# Editing a minibinder against All4664

The target is the All4664 protein from Cyanophyceae.

Target sequence: MPITHQNLIEMMTYALVLSGNRVITSGATGTNSAAIKGAMRADPNLLTVILPQSLERQPQESRQQLEQVMHLVENPSNDNLSLAEASYLCNKEIVSRCQQLICFAFHDSRTLLQTCGDAEEQRKVVTLFYFD

Starting binder: QASPRLRQELVALARELFEAYFSDPDNLPEGVRLMKRFFKLAFRIMREEAGEGAEEIEKEERIYIAALDRLERRLQ

Backbone model:
Amino acid sequence: MPITHQNLIEMMTYALVLSGNRVITSGATGTNSAAIKGAMRADPNLLTVILPQSLERQPQESRQQLEQVMHLVENPSNDNLSLAEASYLCNKEIVSRCQQLICFAFHDSRTLLQTCGDAEEQRKVVTLFYFD
Amino acid sequence: QASPRLRQELVALARELFEAYFSDPDNLPEGVRLMKRFFKLAFRIMREEAGEGAEEIEKEERIYIAALDRLERRLQ
């Protein structure tokens, strides 16, 4: 992911948290790492990270960042699932807990587009950014 | 370095944007307008902090604005 995208996500998350919003993201890489960084700079108490599986299933670099998260939710019961299926369930949990969803889609991501559709059916406000 | 004033403006825009997006669908065009202002201010801050490389940041800004234009068309 380009550094410009990371900086934008970090700044947006920082500003949203400073304005009093709670932010929920998954512990995947890229976009989520930037969101975590922005939220941690603003107010760690307003950040929740929901993992698709256990923390132990995460890459070492991600684990180091995730160990600093105050409100970390693991899903070890999903360790027996494929990462794709576990991520789908995790995204559904995130959607159920939020009022707005901001999506950054690279290329043609079927799972992310389905998550956006599910959120719209639940009357959540969805903002989708599509990148080549 | 970007001024603290610009970062305070960014937070104020985030608040206005948040309030617009909690409104019904009739307020989404205002939400998109606010998101454009937010992104433009964020990219300005990035350009000021980057110094060299501002042209690359301007190219990325156009990508985000195009994405917002596509969203705006979907709301019509």

Every structure and change in binding described here is computed, not measured.

## R7I/Y21K/F39N/R74K

What do these edits, spread over all three binder helices, achieve? Predicted binding is about unchanged, so the parent, the best design so far, stays. R7I trades a like charge near target R41 for packing on target Y14, but the polar N39 gives up F39's packing on target L8, M12 and F129. Binder K21 still meets target V125, and K74 has no steady contact. The pose shifts, and benefits may offset costs.

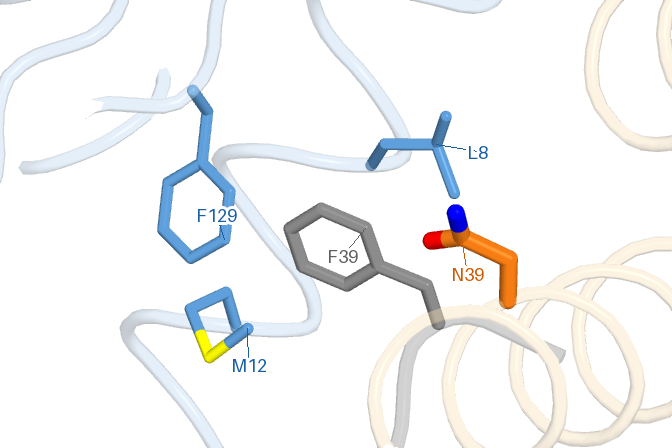
F39N beside target L8, M12 and F129, with the old side chain gray, the new one orange and target residues blue. Each close-up shows one of several predicted models, with close polar atoms joined by dashes; only those that persist from model to model count as bonds in the text.

## A14H/Y21N/F39I/M46L

How does this combination fare? It gives a predicted loss, with no reliable pose. In the parent, binder A14 sits against target A15 and L16, where histidine may be too bulky. The other edits also alter packing residues, so none can be singled out.

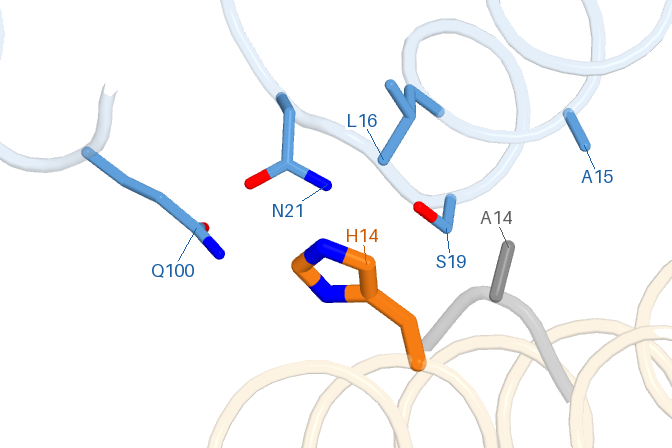
A14H with target A15, L16, S19, N21 and Q100.

## A14G/R15Y/M46H/Y64F

What follows from editing all three helices this way? The set is predicted to destabilize the complex, and the binder cannot be placed confidently. Phenylalanine lacks the hydroxyl of binder Y64, which hydrogen-bonds to target H5, and M46H brings a polar ring toward target L8 and M11. Either could contribute, as could the helix 1 edits.

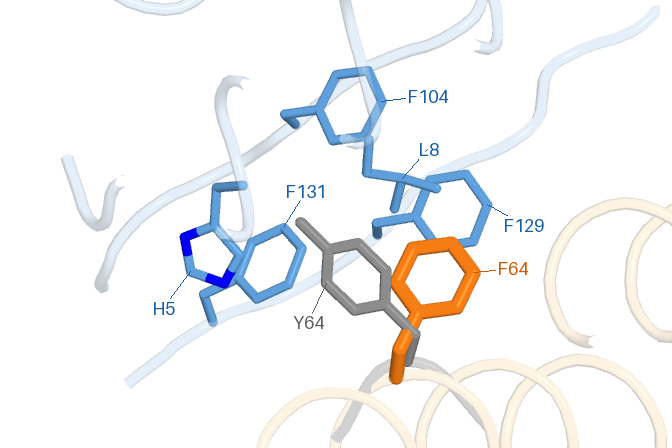
Y64F laid onto the parent's pose, with target H5, L8, F104, F129 and F131.

## R15Y/Y21H

What if only helix 1 changes? A predicted loss results. Binder R15 packs on target S19 in the parent, and binder Y21 on target V125. The variant's position is too uncertain to show how either new ring fits.

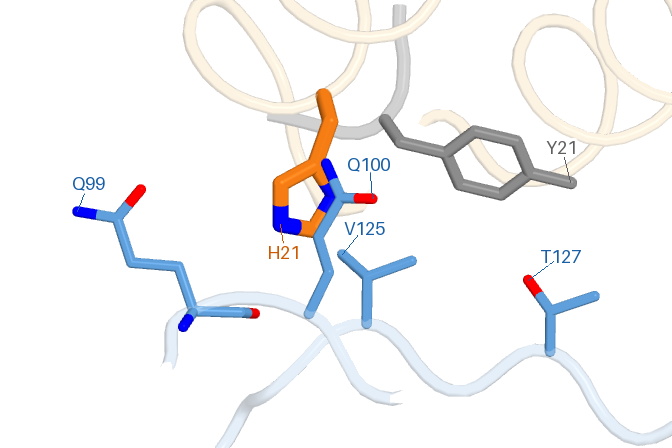
Y21H laid onto the parent's pose, with target Q99, Q100, V125 and T127.

## F43V

Does side-chain size matter here in helix 2? Valine is predicted to destabilize the complex and leaves the pose unresolved. Binder F43 rests on target L8, which the shorter side chain probably struggles to reach.

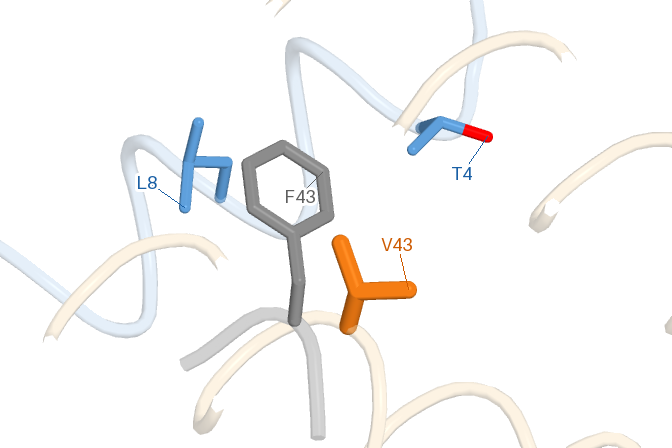
F43V with target T4 and L8.

## F18V/Y21I

What happens when two helix 1 rings become branched aliphatic side chains? Little changes in predicted binding, and the parent stays. Binder V18 keeps F18's contact with target N21, while I21 leaves target V125 and only grazes target Q100 in a shifted pose. Neither ring seems essential.

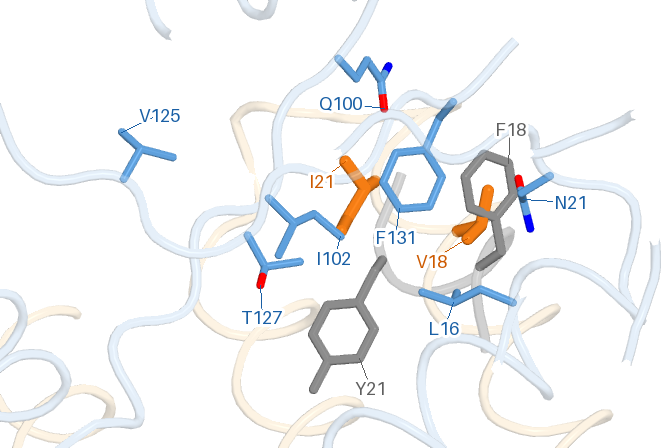
F18V/Y21I with target L16, N21, Q100, I102, V125, T127 and F131.

## R70F

How does a ring compare with arginine in helix 3? It brings a predicted loss and no dependable pose. Binder R70 hydrogen-bonds to the backbone of target Y130, which a phenylalanine side chain cannot do.

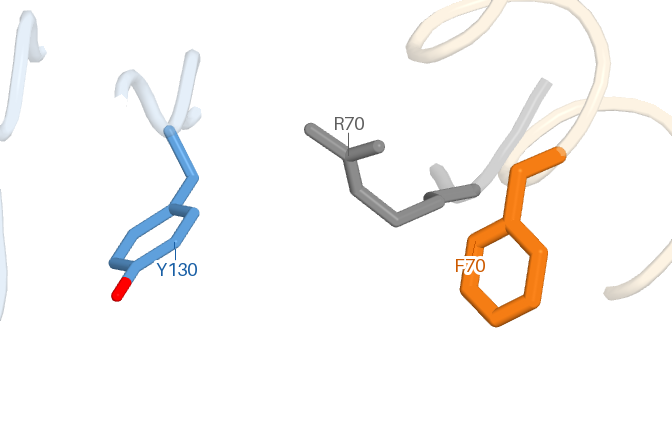
R70F laid onto the parent's pose, beside target Y130.

## L28K/E60Q

What comes of adding a positive charge and removing a negative one? The pair is predicted to stabilize the complex and becomes the parent. Binder L28 in helix 2 only brushes target V125, and K28 has no steady contact. In helix 3, Q60 packs on target T4 just as E60 does. These contacts do not explain the gain.

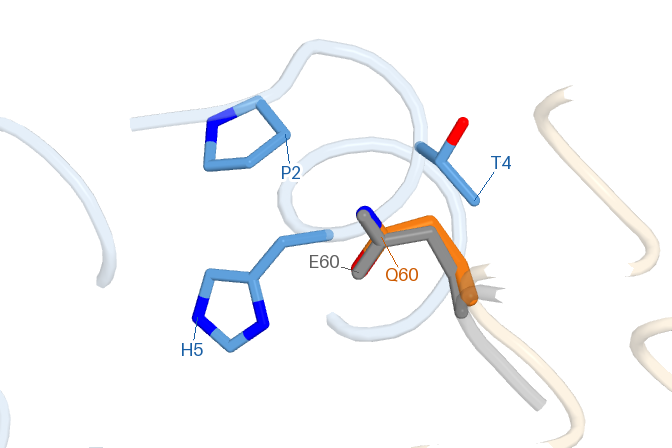
E60Q with target P2, T4 and H5.

## R70Y

What about a ring with a hydroxyl at position 70? The outcome is a predicted loss, without a trustworthy pose. Binder R70 only skims target Y130 in this parent, so a lost hydrogen bond cannot readily explain both aromatic results. A flexible, charged side chain may simply suit this spot better.

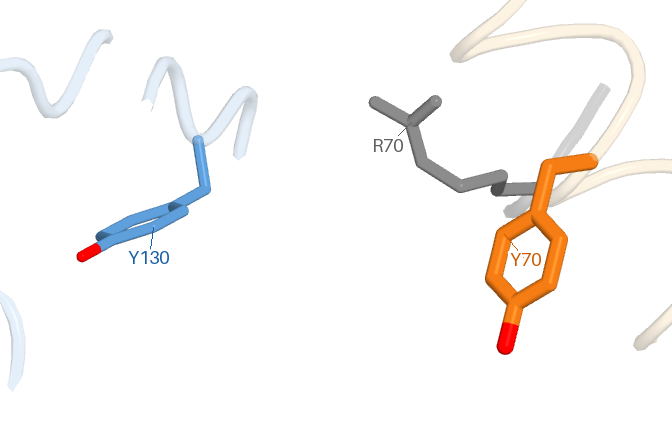
R70Y laid onto the parent's pose, beside target Y130.

## V11K

How does lysine do at this helix 1 position? It is predicted to destabilize the complex, and no clear pose emerges. Binder V11 lies against target A15 and L18, a nonpolar patch that probably accommodates a charge poorly.

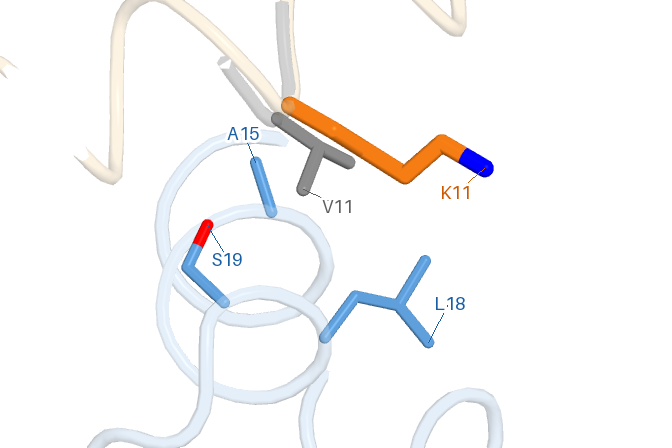
V11K with target A15, L18 and S19.

## L10Q/M46L

Where does this pair lead? It leads to a predicted loss and an uncertain pose. Binder L10 and M46 both pack on target M11, from helices 1 and 2. Glutamine adds polarity there and leucine has less reach than methionine, so either may be responsible.

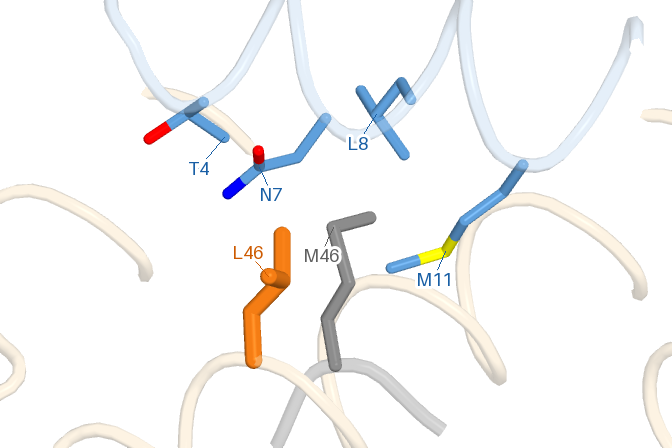
M46L with target T4, N7, L8 and M11.

## F18R

What does arginine do in place of this helix 1 ring? It produces a large predicted gain and is carried forward. In the parent, binder F18 packs on target L16, whereas R18 lies along the target loop at G20 and N21. Binder F38 picks up target L16, and binder A42 meets target M12. Valine here, tried with Y21I, made little difference, so the benefit probably comes from arginine's length and polar tip suiting the loop.

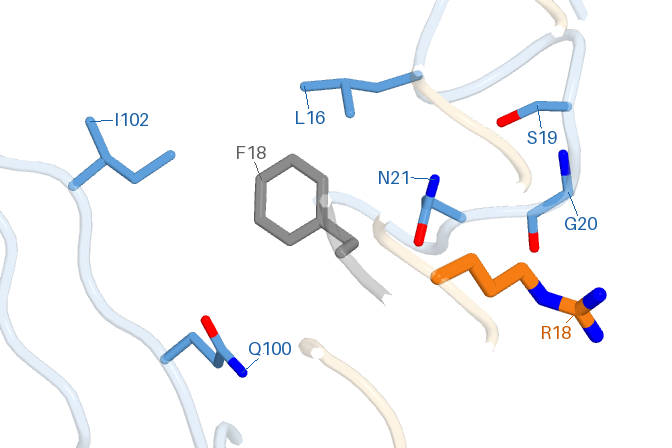
F18R with target L16, S19, G20, N21, Q100 and I102.

## E56Y/Y64W

What is the effect of more aromatic bulk on helix 3? A large predicted loss follows. Binder Y56 packs on target T4 and hydrogen-bonds to target H5, and W64 additionally reaches target M12. However, Y64's bond to target H5 disappears, as does the packing of binder Q60 on target T4 and binder I63 on target F131. The bulk may disturb how the helix sits.

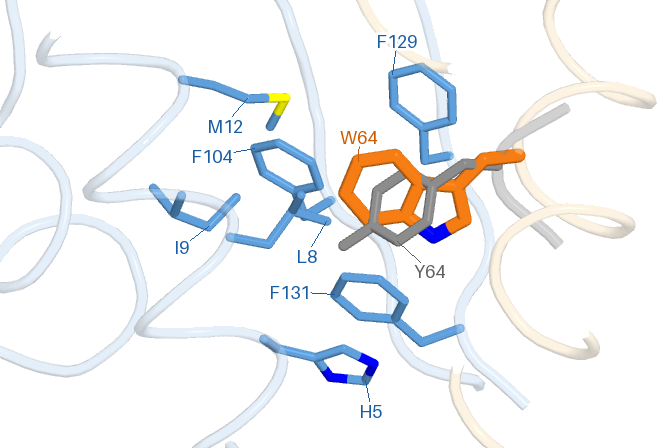
Y64W with target H5, L8, I9, M12, F104, F129 and F131.

## Q1N

Does the binder's first residue matter? Shortening it leaves predicted binding essentially level, and the parent stays. Neither amide makes steady contact with the target.

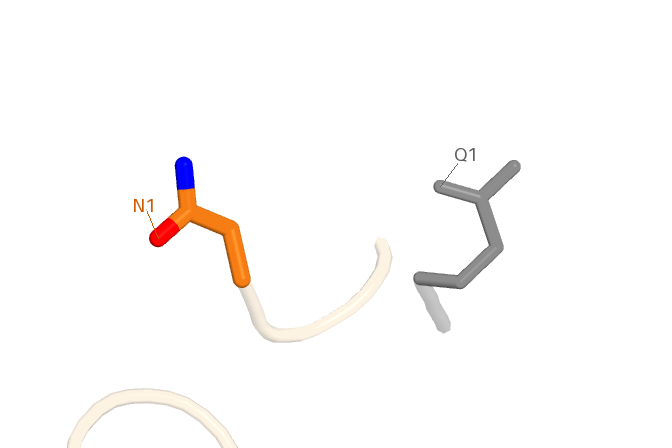
Q1N with the old binder laid onto the new pose and no target residue near enough to draw.

## A14G/R18F/E19R/M46E

How do these edits to helices 1 and 2 play out? They are predicted to destabilize the complex greatly, with no credible pose. R18F undoes the earlier improvement, and M46E puts a charge where methionine packs on target T4, L8 and M11. Both are plausible causes, though neither is isolated here.

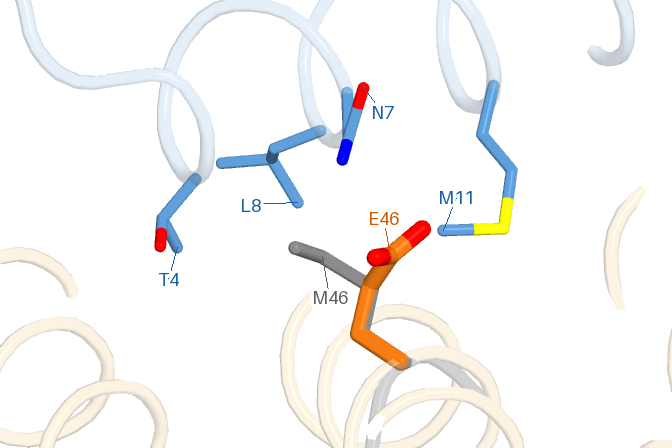
M46E laid onto the parent's pose, with target T4, N7, L8 and M11.

## P25L

What happens when a binder loop's proline becomes leucine? The edit gives a predicted loss. Binder P25 hardly meets target V125, while L25 packs on target Q100, so contacts do not account for the result. Proline's rigidity may help shape the loop.

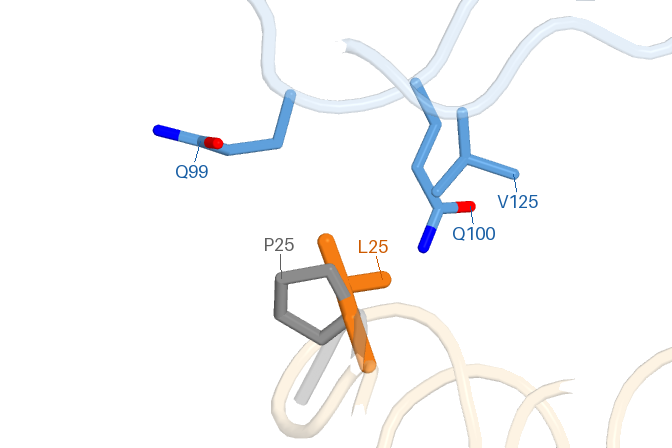
P25L with target Q99, Q100 and V125.

## S3V/A14G/G31A/F38M

What does this mix of smaller and larger side chains do? It yields a predicted gain and becomes the parent. Binder A14's packing on target A15 and L16 gives way to G14 backbone hydrogen bonds with target S19 and N21, and binder R15's backbone also bonds to target S19. Binder M38 keeps F38's packing on target M12 and L16, A31 grazes target Q100 and V125, and V3 makes no steady contact. Glycine may let helix 1 approach more closely, but it also appeared in two losing steps and cannot take the credit alone.

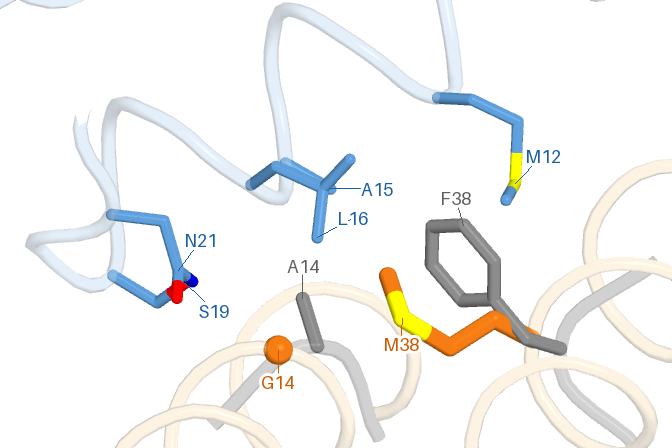
A14G/F38M with target M12, A15, L16, S19 and N21.

## R15D/I57K/Q60D/L71M

How does the binder respond to this rearrangement of charge? The result is a large predicted loss, with its placement in doubt. In the parent, binder Q60 packs on target T4 and H5 and hydrogen-bonds to H5, a role the shorter, charged aspartate may fill poorly. Binder R15, at target S19, and L71, at target T127, also change, so the cause is unclear.

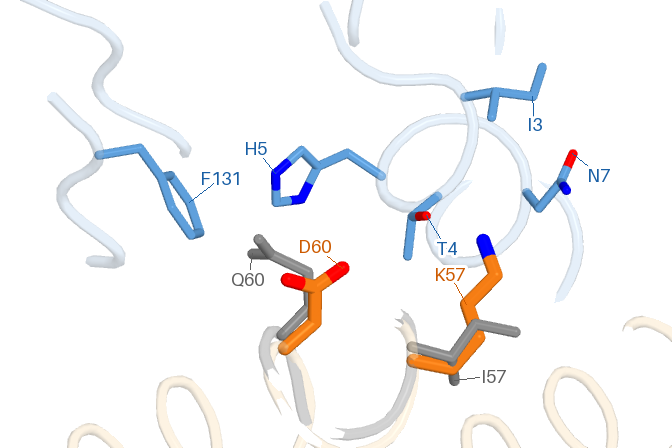
Q60D/I57K laid onto the parent's pose, with target I3, T4, H5, N7 and F131.

## L10I/M35I/F39A/F43Y

What does reshaping these nonpolar side chains do? It is predicted to destabilize the complex severely. Binder A39 keeps target M12 but loses F39's packing on target L8 and F129, while binder I10 and M46 both lose target M11. Binder I35 adds target T127, and Y43 stays on target L8. Thinner packing is a likely cause, although F39N came in a neutral step, so losing that ring need not explain it alone.

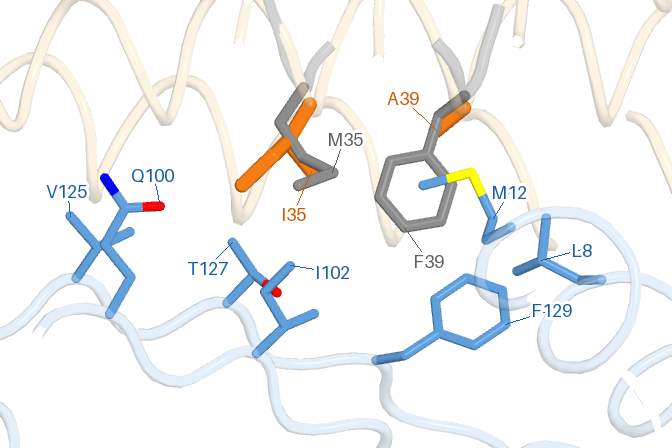
M35I/F39A with target L8, M12, Q100, I102, V125, T127 and F129.

## What the target wants

The best design carries S3V/A14G/F18R/L28K/G31A/F38M/E60Q, with a large predicted gain over the start and a confidently modelled interface.

Final binder: QAVPRLRQELVALGRELREAYFSDPDNKPEAVRLMKRMFKLAFRIMREEAGEGAEEIEKQERIYIAALDRLERRLQ

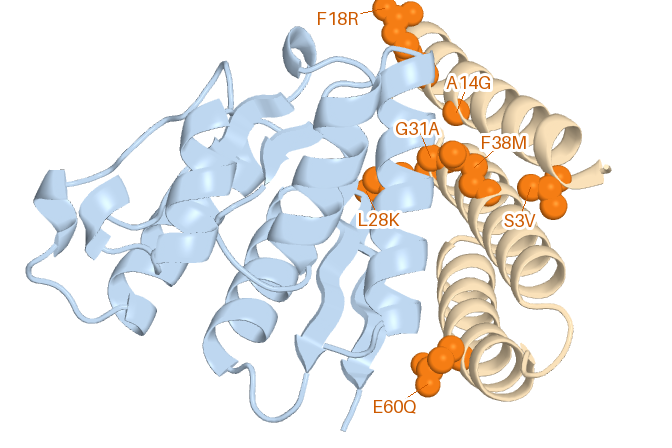
The final complex, with the target pale blue, the binder pale orange and changed side chains as orange spheres.

The predictions favor nonpolar cover for the target helix bearing L8, M11, M12, A15 and L16, supplied by binder L10, V11, M38, F39, F43 and M46. Against the target's strand residues F104, F129 and F131, they favor tyrosine at binder position 64, flanked by nonpolar I63, A67 and L68.

At the edges, they favor polar partners. The clearest case is binder R18 along target G20 and N21. Binder G14, whose backbone bonds to target S19 and N21, and binder Q60, which joins Y64 in bonding to target H5, have support only from combined edits.

The predictions disfavor lysine at binder position 11, valine at 43, aromatic rings at 70 and leucine in place of P25. Less directly, they argue against replacing M46 or crowding helix 3 with larger rings, even when those rings add contacts.